# Refining a minibinder against a Pseudomonas DUF3757 protein

Our target is a DUF3757 domain-containing protein from Pseudomonas.

Here is its sequence: MQNRLATSLAVLTLALAGQAWAETPVLTATCPRAGDINQHPGSEGYTYDAKGPGGSQWTGENPETGIEYKVAFVSASYKASTQAVICDYEGDGDAGIRLTLKAVQDWKPSQDTDWKDGFCKSGETSRCGFSYSALITTQ

And here is our starting minibinder: SREEIEAAARELLRDFANDLQQALAADGIPEPIPPGDFEAAERVAMSRPPYRWLFRQFLHDLRKVLQ

The predicted pose of the binder on its target:
Amino acid sequence: MQNRLATSLAVLTLALAGQAWAETPVLTATCPRAGDINQHPGSEGYTYDAKGPGGSQWTGENPETGIEYKVAFVSASYKASTQAVICDYEGDGDAGIRLTLKAVQDWKPSQDTDWKDGFCKSGETSRCGFSYSALITTQ
Amino acid sequence: SREEIEAAARELLRDFANDLQQALAADGIPEPIPPGDFEAAERVAMSRPPYRWLFRQFLHDLRKVLQ
């Protein structure tokens, strides 16, 4: 007959503790408030910028010179073809500013906003908030 | 190249027309501009102060592409 050596038995590891749910980061932003827009003289009018999320920058140009720069936010748009968010501001008469944030990945409207089909009409930037995963320039 | 300039110009034209159509629809204007009718879009934008700056922005962007 054979001997049966007892098998050393093992070894069940408890690898179950500490499982974290991996979630894709969700970042949020709004268009800049009109008062946070910076104006700079340019060769063909003015350039505009505002601080964007994550050290990014909203940028734009307005070719009009000598115009009053009291503007108010009126709308935001998302252009899926260019992956850009566009913020529009209007003032008296023909005054207007358009700011753009480029390379917005996985754009989605935030909850409880006025977004409809990639367009948000509101005088309040907080009603046109959006989420995104990253700012990545692909070209 | 000429092809890249022409493609950029066509995209700017399309964006202008679409931006104007969205703004008019949001404001409830009863005469929406037919798709692809750029001359009508230009006339509507230039005749109404709230939309005229959109046309000026388009012309500015177009001039940059053509330079």

Every structure and binding effect we discuss is computed, not measured in a laboratory.

## Candidate 1

As a result of A23->D and D27->A, much predicted affinity is lost. Both sit in the binder's first helix, where A23 has no steady contact and D27 forms a salt bridge with target K121. The mutant cannot be placed confidently, and either mutation could be responsible. The start remains our reference, the design to beat.

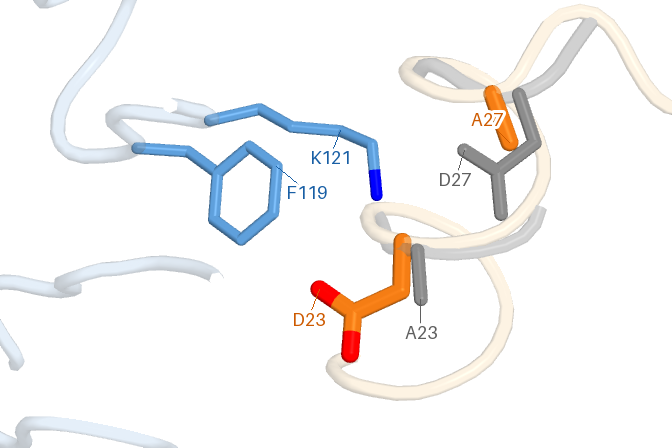
D27->A and A23->D, overlaid on the earlier pose near target F119 and K121, with old side chains gray, new ones orange and target residues blue. The close-ups each come from a single predicted structure, whose polar contacts are dashed; only those that persist from model to model count as bonds in the text.

## Candidate 2

When you put A26->L, P50->A, R52->H and R63->Q into the binder, predicted affinity falls sharply. In the reference, A26 rests against target F119 and K121, and R52 pairs with target D94. P50 and R63 only graze the surface. No reliable pose emerges, so crowding and lost positive charge are just possibilities.

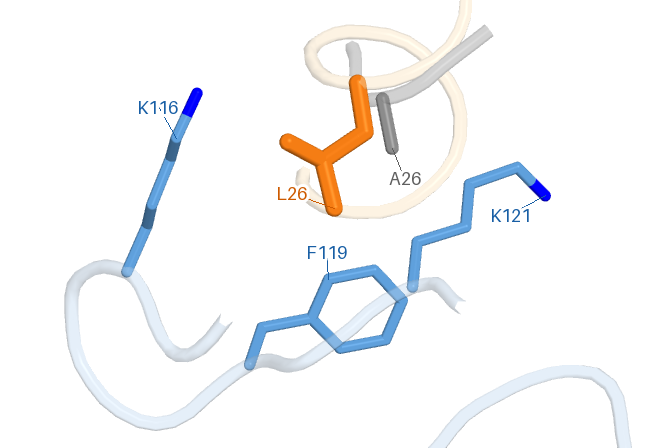
A26->L beside target K116, F119 and K121.

## Candidate 3

The D19->Q, P50->N, W53->M, R56->Y mutant is expected to bind far less avidly than the reference. Consider what we give up. D19 bridges to target K79 and R98, R56 bridges to target E64 and D94, and W53, in helix 3, lies across the target's strands. With no trustworthy pose, we cannot apportion the damage.

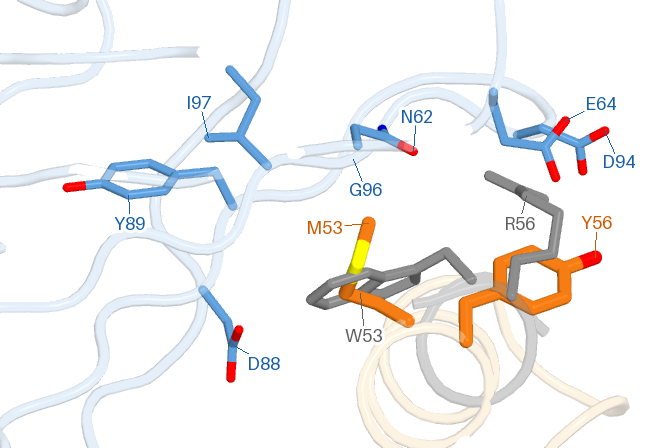
W53->M and R56->Y with target E64, D88, D94 and neighbors.

## Candidate 4

For W53->L with R56->T, the computed call is far worse. Even with D19 intact, no convincing complex forms. Leucine probably cannot cover target D88, E90, G96, I97 and R98 as the broad tryptophan ring does, and threonine cannot make arginine's salt bridges. Either loss could matter.

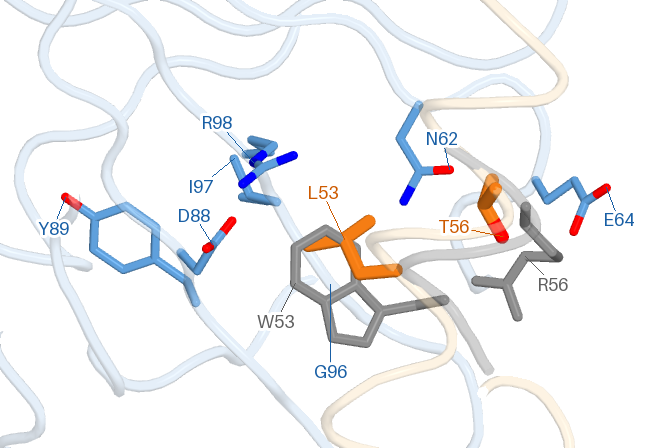
W53->L and R56->T with target E64, D88, R98 and neighbors.

## Candidate 5

As a result of Q22->R, S47->P, R48->Y and H60->F, modelled affinity is lost. Binder position 22 still leans on target F119. F60 trades histidine's hydrogen bond to target E61 for wider packing, while R56 loses its bridge to target E64. Positions 47 and 48 have no steady contact, though proline might disturb helix 2.

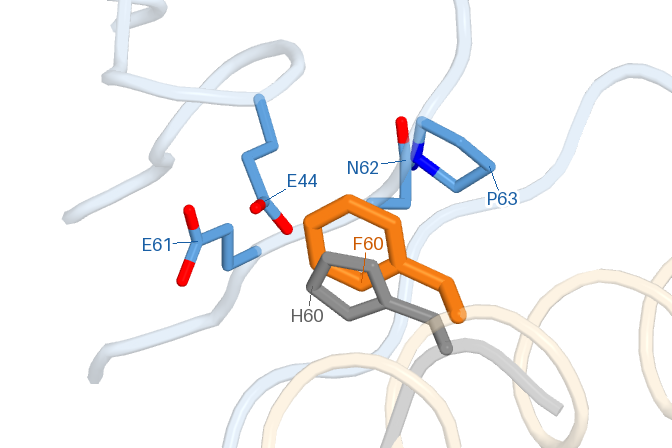
H60->F among target E44, E61, N62 and P63.

## Candidate 6

When you put in N18->Q, Q22->R, D27->N and H60->F, predicted affinity rises. The longer Q18 gains a hydrogen bond to target K79. R22 bonds to the backbone of target D117, despite the like charge of K79 nearby. N27 meets target K121 with a hydrogen bond in place of a salt bridge, and F60 spreads over target E44, E61, N62 and P63.

Notice that two of these mutations also appear in candidate 5, so we can credit only the combination. It becomes our reference.

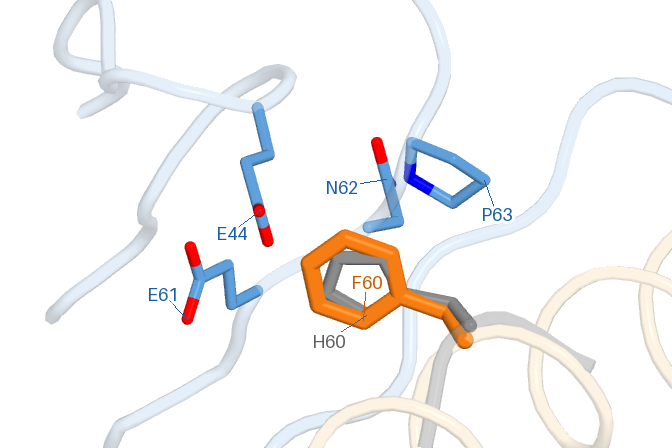
H60->F beside target E44, E61, N62 and P63.

## Candidate 7

The A25->D mutant is predicted to bind more avidly than the reference. Neither residue at this helix 1 position touches the target steadily, so contacts don't explain the gain. We carry D25 forward.

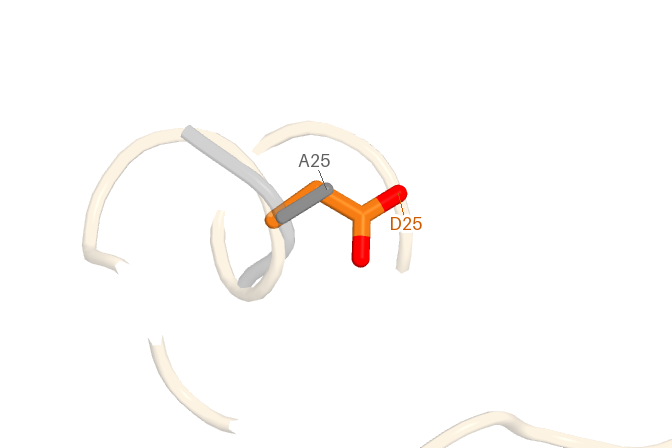
A25->D, with no target residue close enough to draw.

## Candidate 8

For L54->E with F60->Y, the computed call is far worse, and the binder's placement becomes uncertain. L54 skims target D88 and R98, so glutamate might be repelled by the aspartate. Tyrosine adds a hydroxyl that may not fit where F60 lies. We cannot separate these explanations.

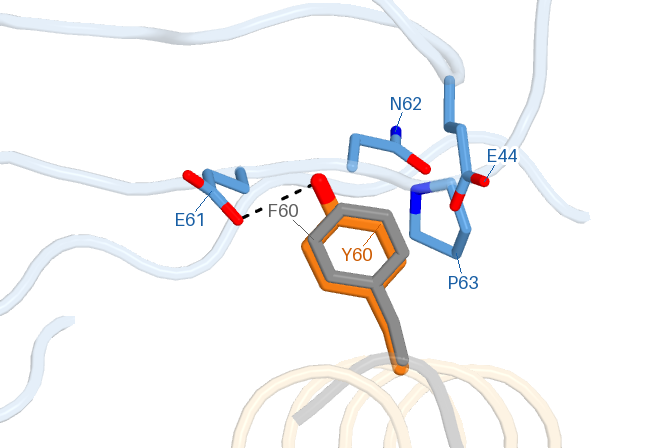
F60->Y among target E44, E61, N62 and P63.

## Candidate 9

As a result of N27->D, Q57->L, F58->Y and D61->E, a great deal of predicted affinity is lost. Yet D27 regains its bridge to target K121, and Y58 bonds to target R98. Against that, leucine cannot keep Q57's hydrogen bond to the backbone of target E61, and binder E11 and Q18 lose theirs to target S81 and K79. New contacts need not add up to a better design.

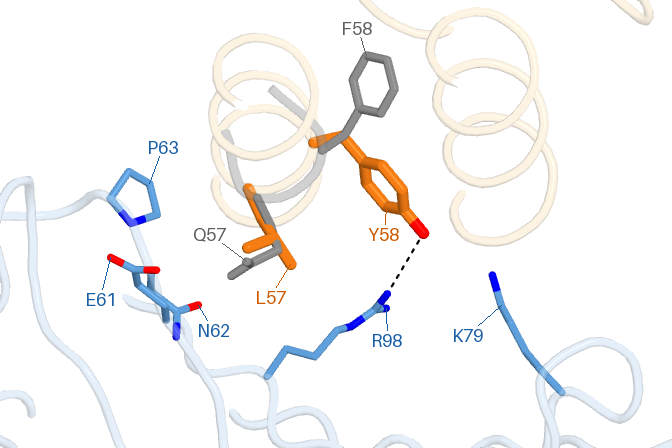
Q57->L and F58->Y with target E61, N62, R98 and neighbors.

## Candidate 10

When you put N27->W into the binder, predicted affinity plunges. Asparagine only brushes target K121, yet this single mutation leaves no dependable pose. We might infer that this part of helix 1 cannot accommodate a large aromatic ring.

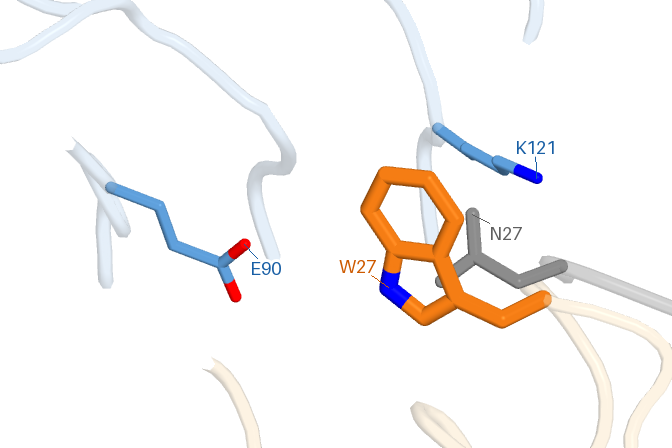
N27->W near target E90 and K121.

## Candidate 11

The E11->Q, R22->Q, L54->F, R56->I mutant is expected to bind much less avidly. Binder positions 11 and 22 give up hydrogen bonds to target S81 and D117, and position 54 remains peripheral. I56 nestles against target P63 and D94, but arginine's salt bridges are gone. A hydrocarbon plausibly suits that acidic patch poorly, though it is not tested alone.

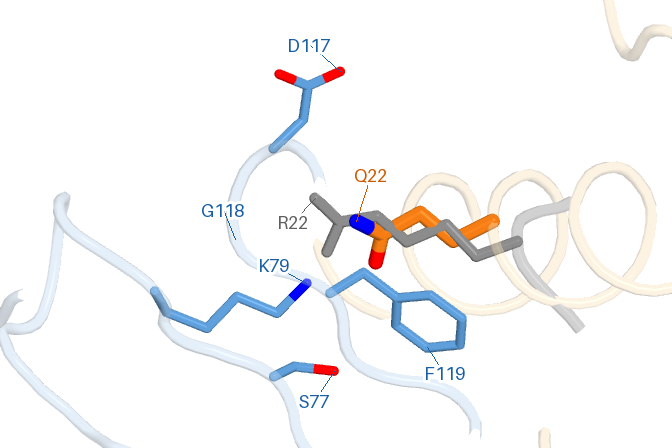
R22->Q with target K79, D117, F119 and neighbors.

## Candidate 12

For R52->K, R56->Y, R63->K and K64->I, the computed call is far worse. In the reference, helix 3 faces a run of acids: R56 pairs with target E64 and D94, R63 with target E44, and K64 with target E44 and E61. Removing the charges at 56 and 64 may be why no clear binding mode survives.

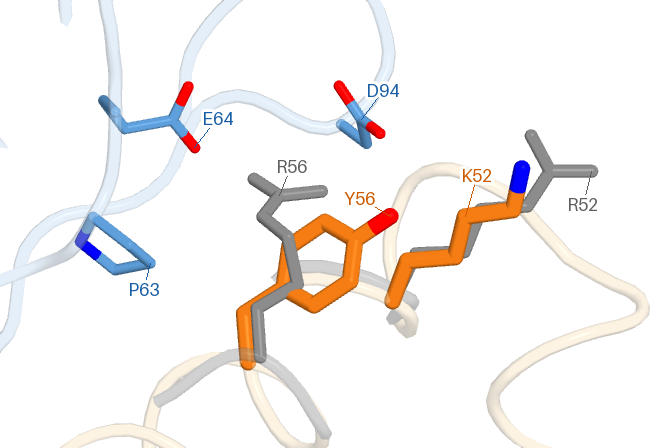
R56->Y and R52->K, overlaid on the earlier pose near target P63, E64 and D94.

## Candidate 13

As a result of E11->Q, D15->E, D19->R and N27->R, much modelled affinity is lost, along with any reliable pose. D19 pairs with target K79 and R98, so arginine there would bring positive charge against positive charge. That is a reasonable suspect, but the other mutations could contribute.

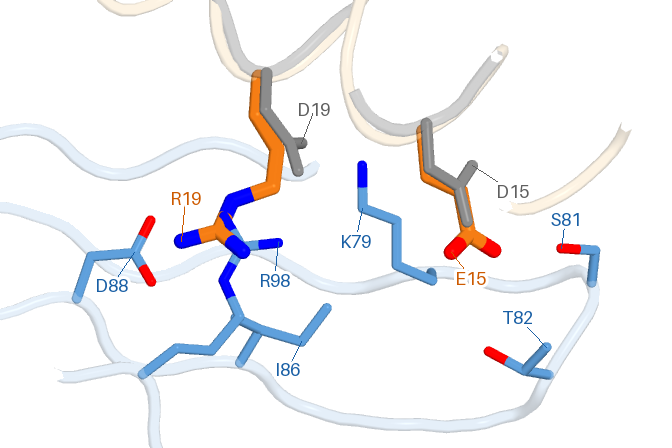
D19->R and D15->E, overlaid on the earlier pose near target K79, S81 and R98.

## Candidate 14

When you put in R63->D and K64->E, predicted affinity falls. The salt bridges to target E44 and E61 disappear. D63 makes no lasting contact, the binder's new E64 sits close to target E61, and F60 loses touch with target E44. This end of helix 3 seems to need positive charge.

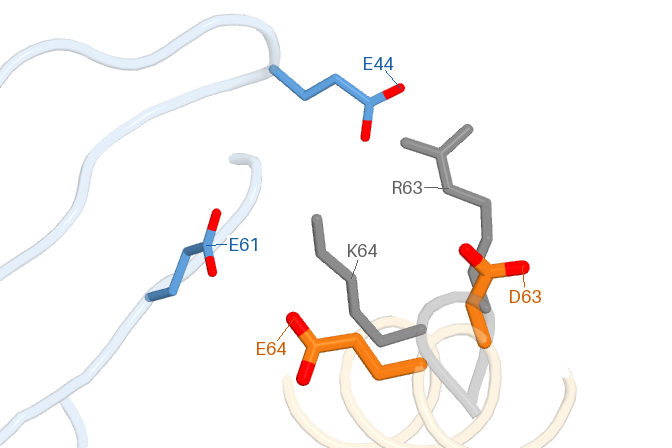
K64->E and R63->D near target E44 and E61.

## Candidate 15

The N27->S, Q67->M mutant is predicted to bind far less avidly. Serine drops a faint contact with target K121, while methionine, at the binder's tail, grazes target E44 just as glutamine does. Binder R52 even gains a bridge to target D94. The contacts don't account for so large a loss.

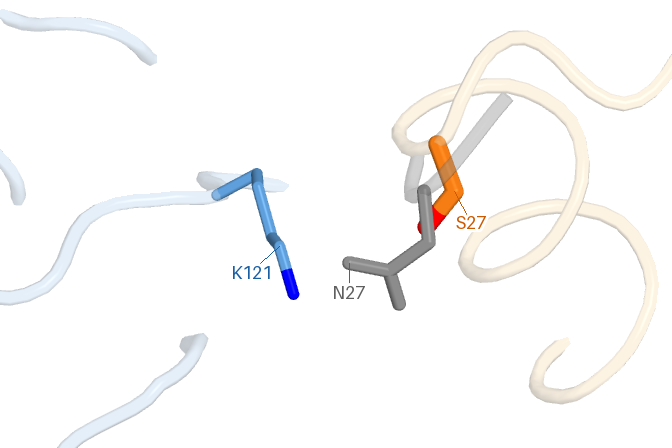
N27->S near target K121.

## Candidate 16

For D15->L, the computed call is far worse. Leucine presses against target K79, which aspartate only skims. Over in helix 3, R56 loses its hydrogen bond to the backbone of target D94, and K64 its bridge to target E44. Perhaps an acid near that lysine is worth more than extra packing.

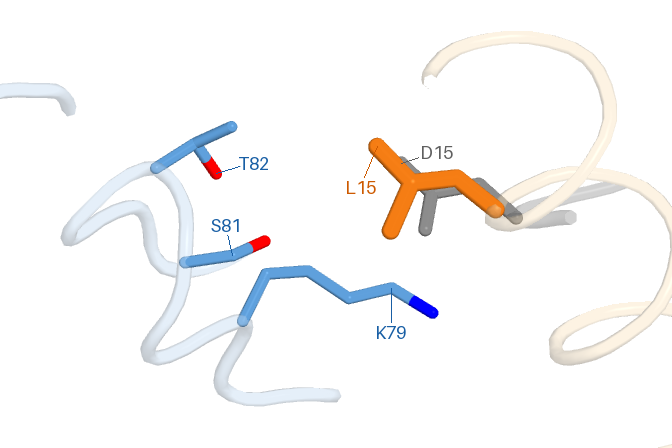
D15->L near target K79, S81 and T82.

## Candidate 17

As a result of I5->T and R48->Y, predicted affinity is gained. Neither site, one in helix 1 and one in a loop, contacts the target steadily before or after. R56 picks up packing with target P63, and Q57 loses packing with target R98, which hardly explains the result. This replaces candidate 7 as our reference.

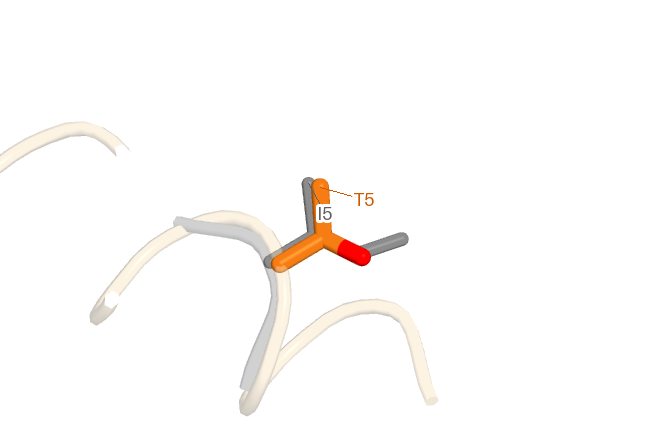
I5->T, with no target residue close enough to draw.

## Candidate 18

When you put in R22->D and I33->V, predicted affinity rises. D22 stays against target F119 and removes a positive charge beside target K79. That relief may outweigh the hydrogen bonds lost to target D117, K79 and K121. Binder position 33, in a loop, has no steady contact but could still contribute. We keep both mutations.

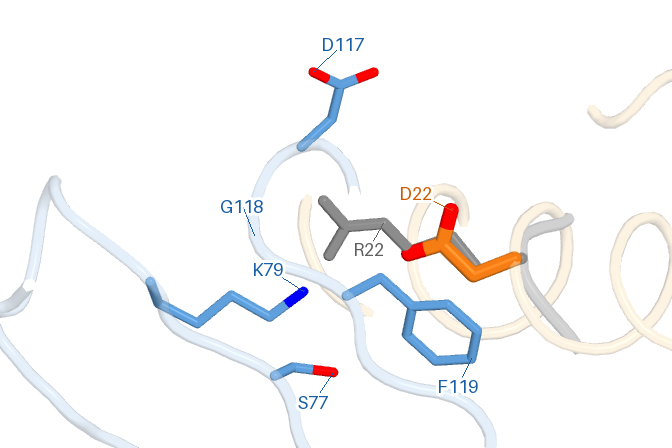
R22->D with target K79, D117, F119 and neighbors.

## Candidate 19

The A26->I mutant is expected to bind much less avidly than the reference. Alanine rests on target K121, and isoleucine reaches target F119 as well, but the distant K64 loses its bridge to target E44. The extra bulk may shift how the binder sits, which would also fit the leucine in candidate 2.

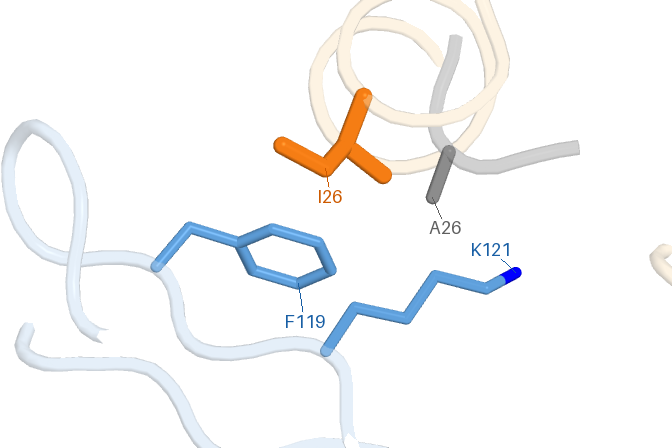
A26->I beside target F119 and K121.

## What the predictions favor

Our best design is candidate 18, predicted to bind far better than the start, with a confidently modelled interface. Relative to the start, it carries I5->T, N18->Q, Q22->D, A25->D, D27->N, I33->V, R48->Y and H60->F.

Here is its sequence: SREETEAAARELLRDFAQDLQDALDANGIPEPVPPGDFEAAERVAMSYPPYRWLFRQFLFDLRKVLQ

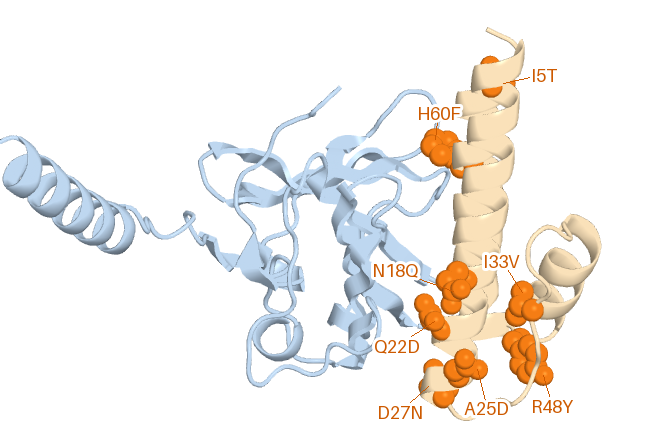
The final complex, with the target pale blue, the binder pale orange and side chains that differ from the start as orange spheres.

So what does this target want? Along helix 1, the predictions favor acids: D19 bridging target K79 and R98, D15 beside target K79, E11 bonding to target S81, and D22 against target F119. They also favor a small alanine at 26, asparagine at 27 and, for reasons the contacts don't show, aspartate at 25.

Along helix 3, they favor aromatic rings and positive charges. W53 covers the target's strands, and F60 lies over target E44 and E61 through P63. Q57 bonds to the backbone of target E61, R56 pairs with target E64 and D94, and R63 and K64 engage the patch formed by target E44 and E61. Many of these preferences come from grouped mutations, so treat them as inferences.

Finally, the predictions argue against bulk at binder position 26, tryptophan at 27 and leucine at 15, each tested alone. With less certainty, they warn against shrinking W53, reversing the charge at 19, or stripping positive charge from helix 3.